Engineer: A methionine on a loop marks our site on the target, bacterial ribosomal RNA large subunit methyltransferase H.

The target sequence is: MRMQLLMIGKTRRPEMRAIIDDYVNRIRRSCAIEILEVRDAEAALKKLEANRAATAILLDADGRSFDSNAFAKWLGELRDRGTRQVIFICGNADGFPESLRERVSQRISLSAMTLSHELVRAVLAEQIYRAFAILSGSPYPK

The starting minibinder is: GHNWYPMSEEEKEKELRVLTVAFESLLRILPDSKDSGQISLVKATIEEIKKTRQNIIELIEAM

Predicted structure:
Amino acid sequence: MRMQLLMIGKTRRPEMRAIIDDYVNRIRRSCAIEILEVRDAEAALKKLEANRAATAILLDADGRSFDSNAFAKWLGELRDRGTRQVIFICGNADGFPESLRERVSQRISLSAMTLSHELVRAVLAEQIYRAFAILSGSPYPK
Amino acid sequence: GHNWYPMSEEEKEKELRVLTVAFESLLRILPDSKDSGQISLVKATIEEIKKTRQNIIELIEAM
């Protein structure tokens, strides 16, 4: 299984990029993962059209919510059923336009609606890493 | 803070789950913010932890 974090808009704060990259690098020990930044939702739609086989998932307040164990189990099930690629779509400060919400049927809610979009990206990366630590039975420092 | 009272009890429970996981994530990110040596990021992370904690408290009180 391969993962892509599709970010609508750049992560502008260099220190935030560093933290996100560090968690992504840790995840690479368990799963192939890349970050792709696109300018806007139209560019995101074009990437999704070019890769129709991927399982695309919107980070959206209306999506399915998880605790950490449930998220790990869900991610493990995607992997175990042979999913080739998973794309997590992270919005900007303005959220998602209806065109994108209509095209992507799977939605999960991993962050509070009040968090800045750059912190949401860091939270996502940490939660994915935590999920793989849970799946492998590895300790995760408190 | 956020006005939780118009939300259904099911919506409040969902939001509490999201807030709790986000809070746990922020607590893990905070040491890494200090390791980056960036005071502005440490402050931003602490501020989001405070907001998230307060939102959790207010949401529980509204339930």

Analyst: Every structure and binding effect we discuss is computed, and none is measured. Each variant is compared with its parent, the best design up to that point.

Engineer: Take P31E, in the binder's first helix. The starting design has no reliable placement on the target, so Pro31's contacts are unknown. Would you call the result a stronger or weaker binder?

Analyst: Stronger, by prediction. Glu31 rests against the target's Lys142. Replacing proline may steady the helix, and the opposite charges may help. P31E is kept.

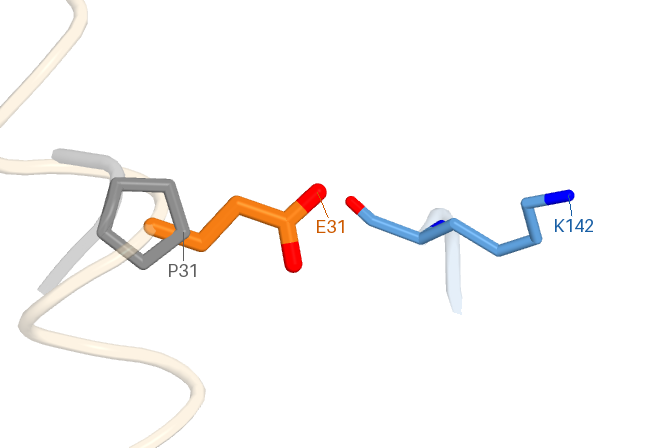
P31E beside target Lys142, with the old side chain gray, the new one orange and the target's residues blue. The close-ups each come from a single predicted structure, whose polar contacts are dashed; the text counts only contacts that most of the models share.

Engineer: E15V changes the binder's Glu15, also in the first helix, which grazes target Ala112 and Met113. Would it outcompete the parent?

Analyst: No, it is expected to lose. Val15 makes no lasting contact, and binder Arg17 and Glu24 lose contacts, though others form. Valine may be too short to reach this loop. Glu15 stays.

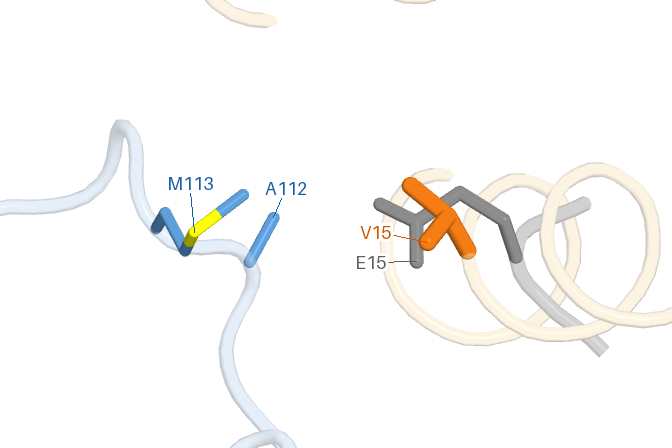
E15V with target Ala112 and Met113.

Engineer: The binder's Lys14 hydrogen-bonds to the target's Gly63 backbone and lies against Ser65. Is binding diminished in K14H?

Analyst: No, predicted binding is about the same. His14 hydrogen-bonds to target Ser65 and the Ala61 backbone, so one polar arrangement seems to substitute for another. The parent stands.

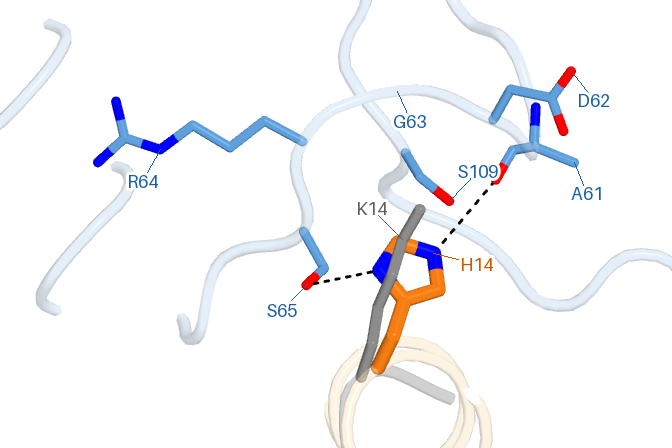
K14H with target Ala61, Gly63 and Ser65.

Engineer: In the binder's second helix, Ser40 hydrogen-bonds to target Glu15, while Leu41 touches target Glu15, Met16 and Ile19. Is S40K with L41V stronger or weaker than the parent?

Analyst: Stronger, as modelled. Lys40 only brushes target Glu15, and Val41 keeps target Glu15 and Ile19. Binder His2 and Ser25 gain packing, while Ile29 changes partners. The helices may settle better, but neither mutation can be credited alone. Both carry forward.

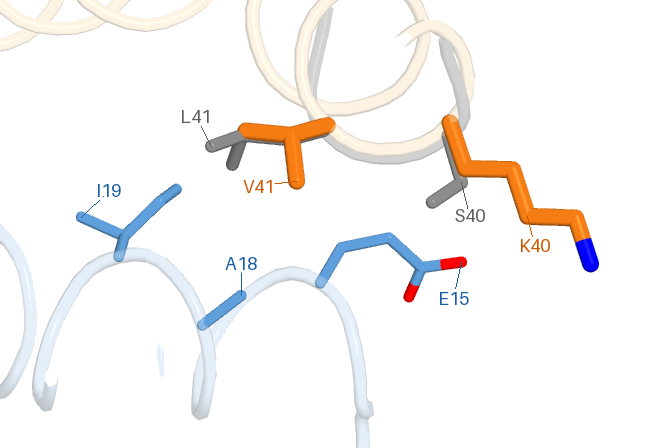
S40K and L41V with target Glu15, Ala18 and Ile19, the old binder overlaid on the new pose.

Engineer: Ile29, in the binder's first helix, sits against target Ile19, Tyr23 and Glu126. With I29L, would you call the result stronger or weaker?

Analyst: Much weaker, by prediction. Leu29 has the same partners, and binder Glu24 loses a backbone hydrogen bond with target Arg130. The contacts hardly explain so large a drop, though side-chain shape may matter. Ile29 stays.

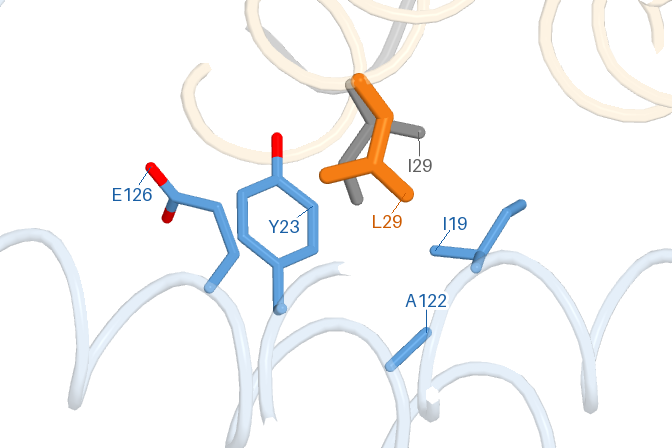
I29L with target Ile19, Tyr23 and Glu126.

Engineer: One turn away, the binder's Ser25 touches target Val123 and hydrogen-bonds to Glu126 and Gln127. Would S25I outcompete the parent?

Analyst: No, it is predicted to lose. Ile25 touches those residues without the hydrogen bonds, and binder Lys14 lets go of its target loop. A bulky nonpolar group probably leaves the polar partners unsatisfied. Ser25 stays.

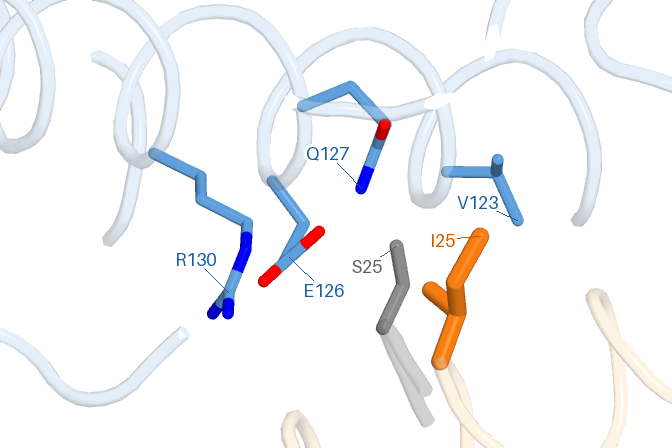
S25I with target Val123, Glu126 and Gln127.

Engineer: S25T changes that same serine, together with E48Q. Glu48, in the binder's second helix, forms a salt bridge with target Arg13 and touches Leu119. Is binding diminished?

Analyst: Yes, severely in the prediction, and the binder has no dependable placement. Threonine's extra methyl may crowd the site, and glutamine lacks the charge for a salt bridge, but their effects can't be separated. Neither is kept.

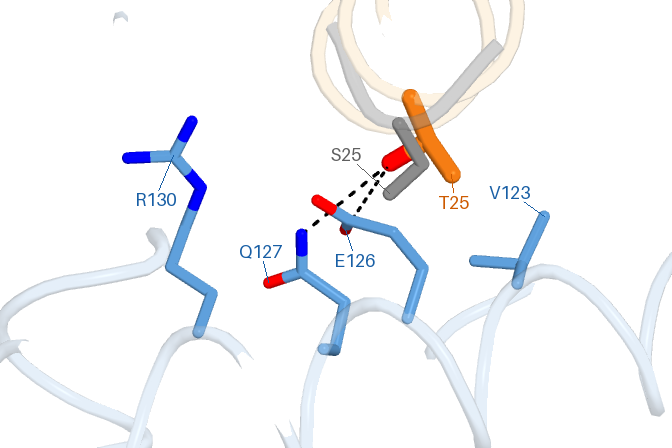
S25T with target Val123, Glu126 and Gln127.

Engineer: Ala22, in the binder's first helix, makes only light contact with target Leu115 and Val123. Is A22L stronger or weaker than the parent?

Analyst: Weaker, as computed. Leu22 packs against both, but binder His2 and Lys14 lose contacts, and binder Asp32 comes near the like-charged target Asp22. The added bulk may shift the helix. Ala22 stays.

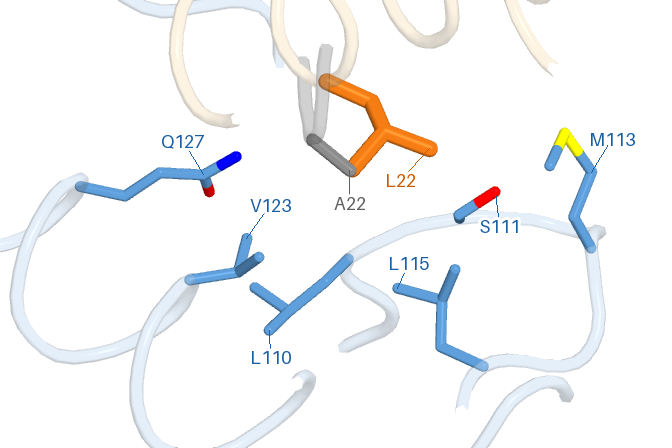
A22L with target Leu115 and Val123.

Engineer: The binder's Glu15 now lies against target Met113. With E15Q, would you call the result stronger or weaker?

Analyst: Stronger, by prediction. Gln15 touches target Ala112 and hydrogen-bonds to the Met113 backbone, while binder Leu19 meets target Leu115. An amide can donate a hydrogen bond, which may explain why it suits this loop better than glutamate or valine. E15Q joins the parent.

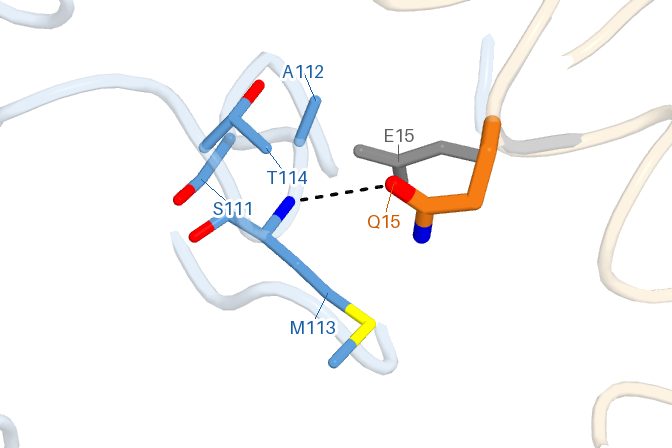
E15Q with target Ala112 and Met113.

Engineer: Binder Arg17 hydrogen-bonds to target Ser65 and touches Phe66, while binder Ala22 still skims target Leu115 and Val123. Would R17K with A22M outcompete the parent?

Analyst: No, it is expected to lose badly. Lys17 keeps the packing without the hydrogen bond, and Met22 meets target Ser111 and Leu115. Binder His2, Trp4 and Met7 lose contacts with target Met113 and Thr114. Crowding would fit A22L too, but either mutation could be responsible. Both are dropped.

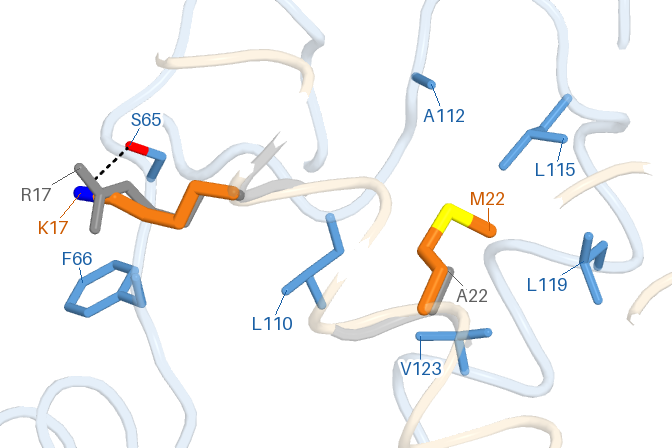
R17K and A22M with target Ser65, Phe66, Leu115 and Val123.

Engineer: Arg28, in the binder's first helix, lies against target Glu126 and Tyr140 and hydrogen-bonds to the Pro141 backbone. Is binding diminished in R28L?

Analyst: Yes, predicted binding falls sharply. Leu28 retains only Tyr140, and binder Glu24 and Ser25 lose hydrogen bonds. Arginine's reach and charge probably suit this spot beside an acidic residue. Arg28 stays.

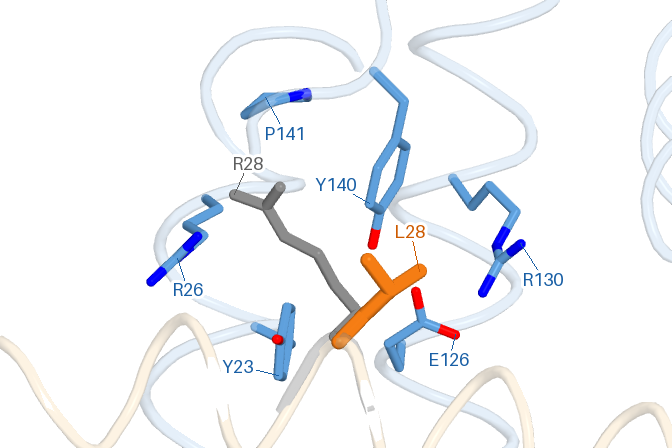
R28L with target Glu126, Tyr140 and Pro141.

Engineer: R28D replaces that same arginine, paired with K14R. Binder Lys14 hydrogen-bonds to the target backbone at Ala61 and Gly63. Is this variant stronger or weaker?

Analyst: Far weaker, as modelled, with no trustworthy arrangement to inspect. Asp28 might repel target Glu126, but K14R's share is unknown. The parent stands.

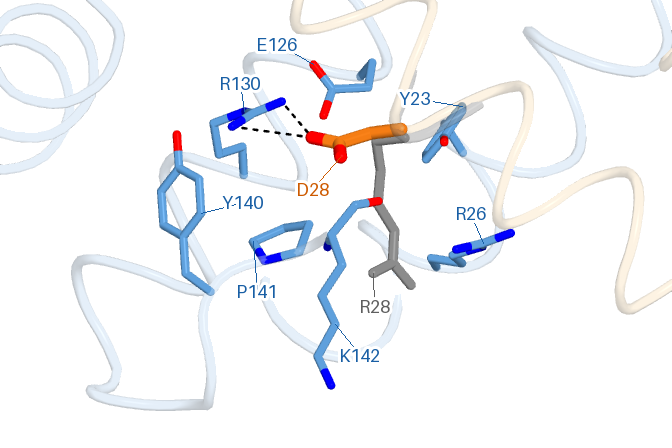
R28D with target Glu126, Tyr140 and Pro141.

Engineer: E48S alone replaces the binder glutamate that pairs with target Arg13 and touches Leu119. Would you call the result stronger or weaker?

Analyst: Much weaker, by prediction. Ser48 scarcely reaches target Leu115 and Leu119, and the binder's N-terminal loop sheds contacts. Losing both the salt bridge and the packing is the likely cause. Glu48 stays.

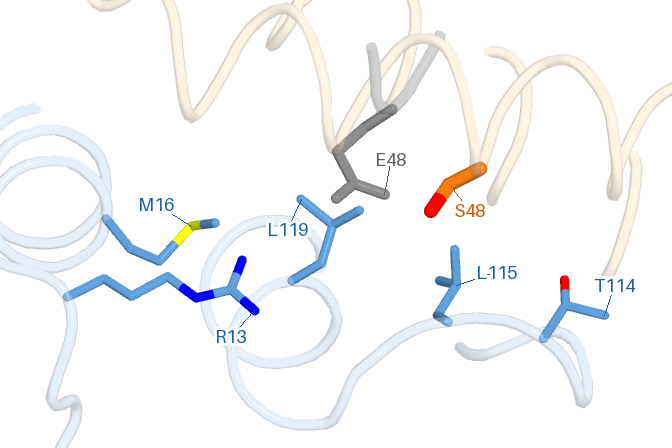
E48S with target Arg13, Leu115 and Leu119.

Engineer: Asp32, in the binder's first helix, hydrogen-bonds to target Tyr23 and forms a salt bridge with Arg26, packing against both. Would D32E outcompete the parent?

Analyst: Plausibly not; they are predicted to be evenly matched. Glu32 keeps only the salt bridge, suggesting that charge matters more than length here. Asp32 stays.

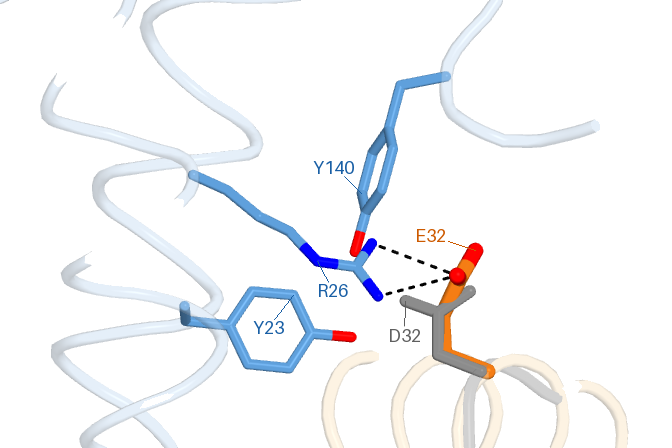
D32E with target Tyr23 and Arg26.

Engineer: The binder's neighboring Ser33 has no consistent contact with the target. Is binding diminished in S33F?

Analyst: No, predicted binding is greatly enhanced. Phe33 settles against target Ile19 and Asp22. Its ring probably covers nonpolar surface that serine can't reach, extending the interface without costing other contacts. S33F carries forward.

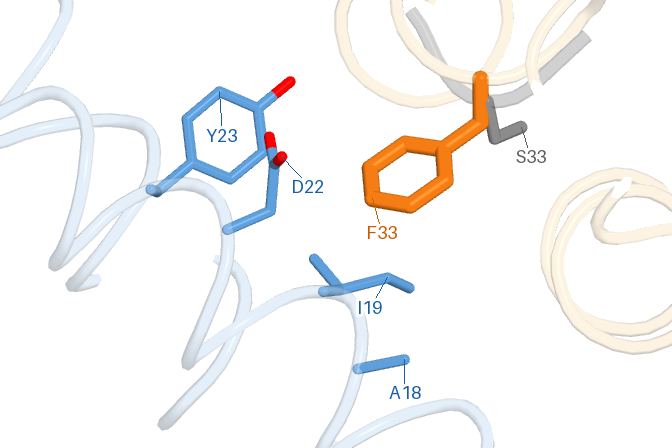
S33F with target Ile19 and Asp22.

Engineer: Thr45, in the binder's second helix, just brushes that same target Ile19. Is T45Y stronger or weaker than the parent?

Analyst: Far weaker, as computed. Tyr45 reaches target Met16 and Ile19, but binder Gln15, Leu19 and Ser25 lose packing, and binder Arg28 nears the positive target Arg130. The ring may wedge the first helix out of position. Thr45 stays.

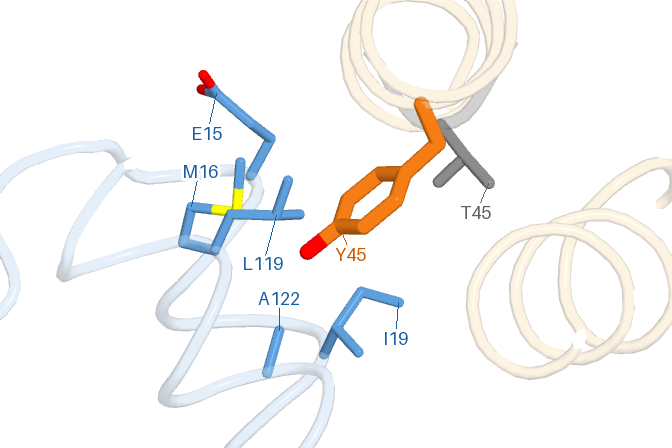
T45Y with target Met16 and Ile19.

Engineer: Binder Glu48 still engages target Arg13 and Leu119. With E48T, would you call the result stronger or weaker?

Analyst: Weaker, by prediction. Thr48 keeps Leu119 but lacks the salt bridge, and binder Ser25 and Leu26 lose contacts. The retained packing may explain a milder loss than with serine, although the parents differ. Glu48 stays.

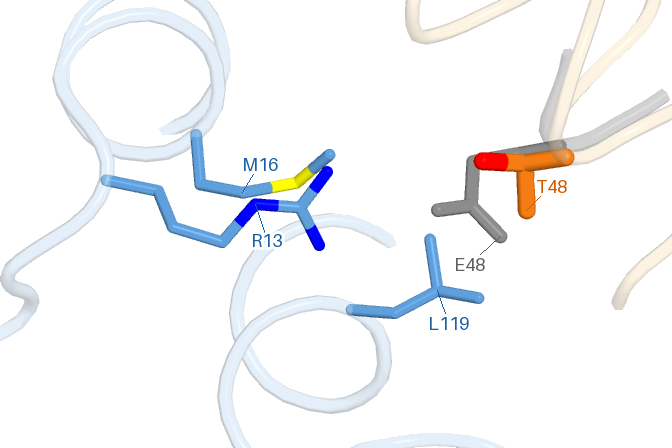
E48T with target Arg13 and Leu119.

Engineer: The binder's Val41 rests on target Glu15 and Ile19. Would V41R outcompete the parent?

Analyst: No, it is expected to lose by a wide margin. Arg41 touches target Ala18 instead, with no salt bridge to Glu15, and binder Arg28 and Asp32 lose packing. A long, charged side chain seems to fit poorly here. Val41 stays.

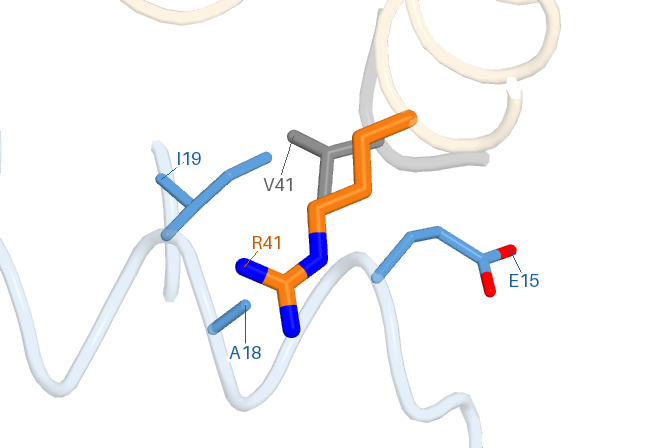
V41R with target Glu15, Ala18 and Ile19.

Engineer: Which design comes out best overall?

Analyst: The one carrying E15Q, P31E, S33F, S40K and L41V. It is predicted to bind far better than the start, with a confidently modelled interface.

Its sequence is: GHNWYPMSEEEKEKQLRVLTVAFESLLRILEDFKDSGQIKVVKATIEEIKKTRQNIIELIEAM

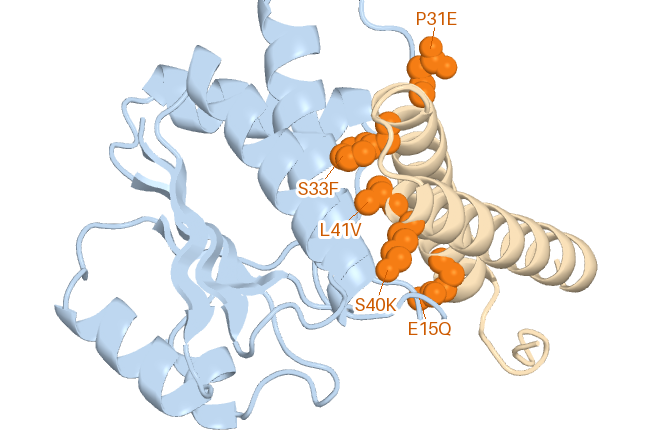
The whole final complex, with the target pale blue, the binder pale orange and side chains that differ from the start as orange spheres.

Engineer: What does this target want from a binder?

Analyst: The predictions favor a closely fitted nonpolar patch with polar anchors around it. Target Ile19 is covered by the binder's Ile29, aromatic Phe33 and compact Val41. Acidic side chains at binder positions 32 and 48 pair with target Arg26 and Arg13. The binder's small, polar Ser25 hydrogen-bonds to target Glu126 and Gln127, and its long Arg28 lies against target Glu126 and Tyr140. Along the target's loops, hydrogen-bond donors suit binder positions 14 and 15. Glutamate is favored over proline at binder position 31, though it has no steady contact in the final complex.

They disfavor removing the binder's charge at 28 or 48, adding bulk at 22, 25 or 45, and placing valine at 15, arginine at 41 or even leucine at 29. A larger side chain is favored where it reaches unused target surface while the rest of the interface stays in place.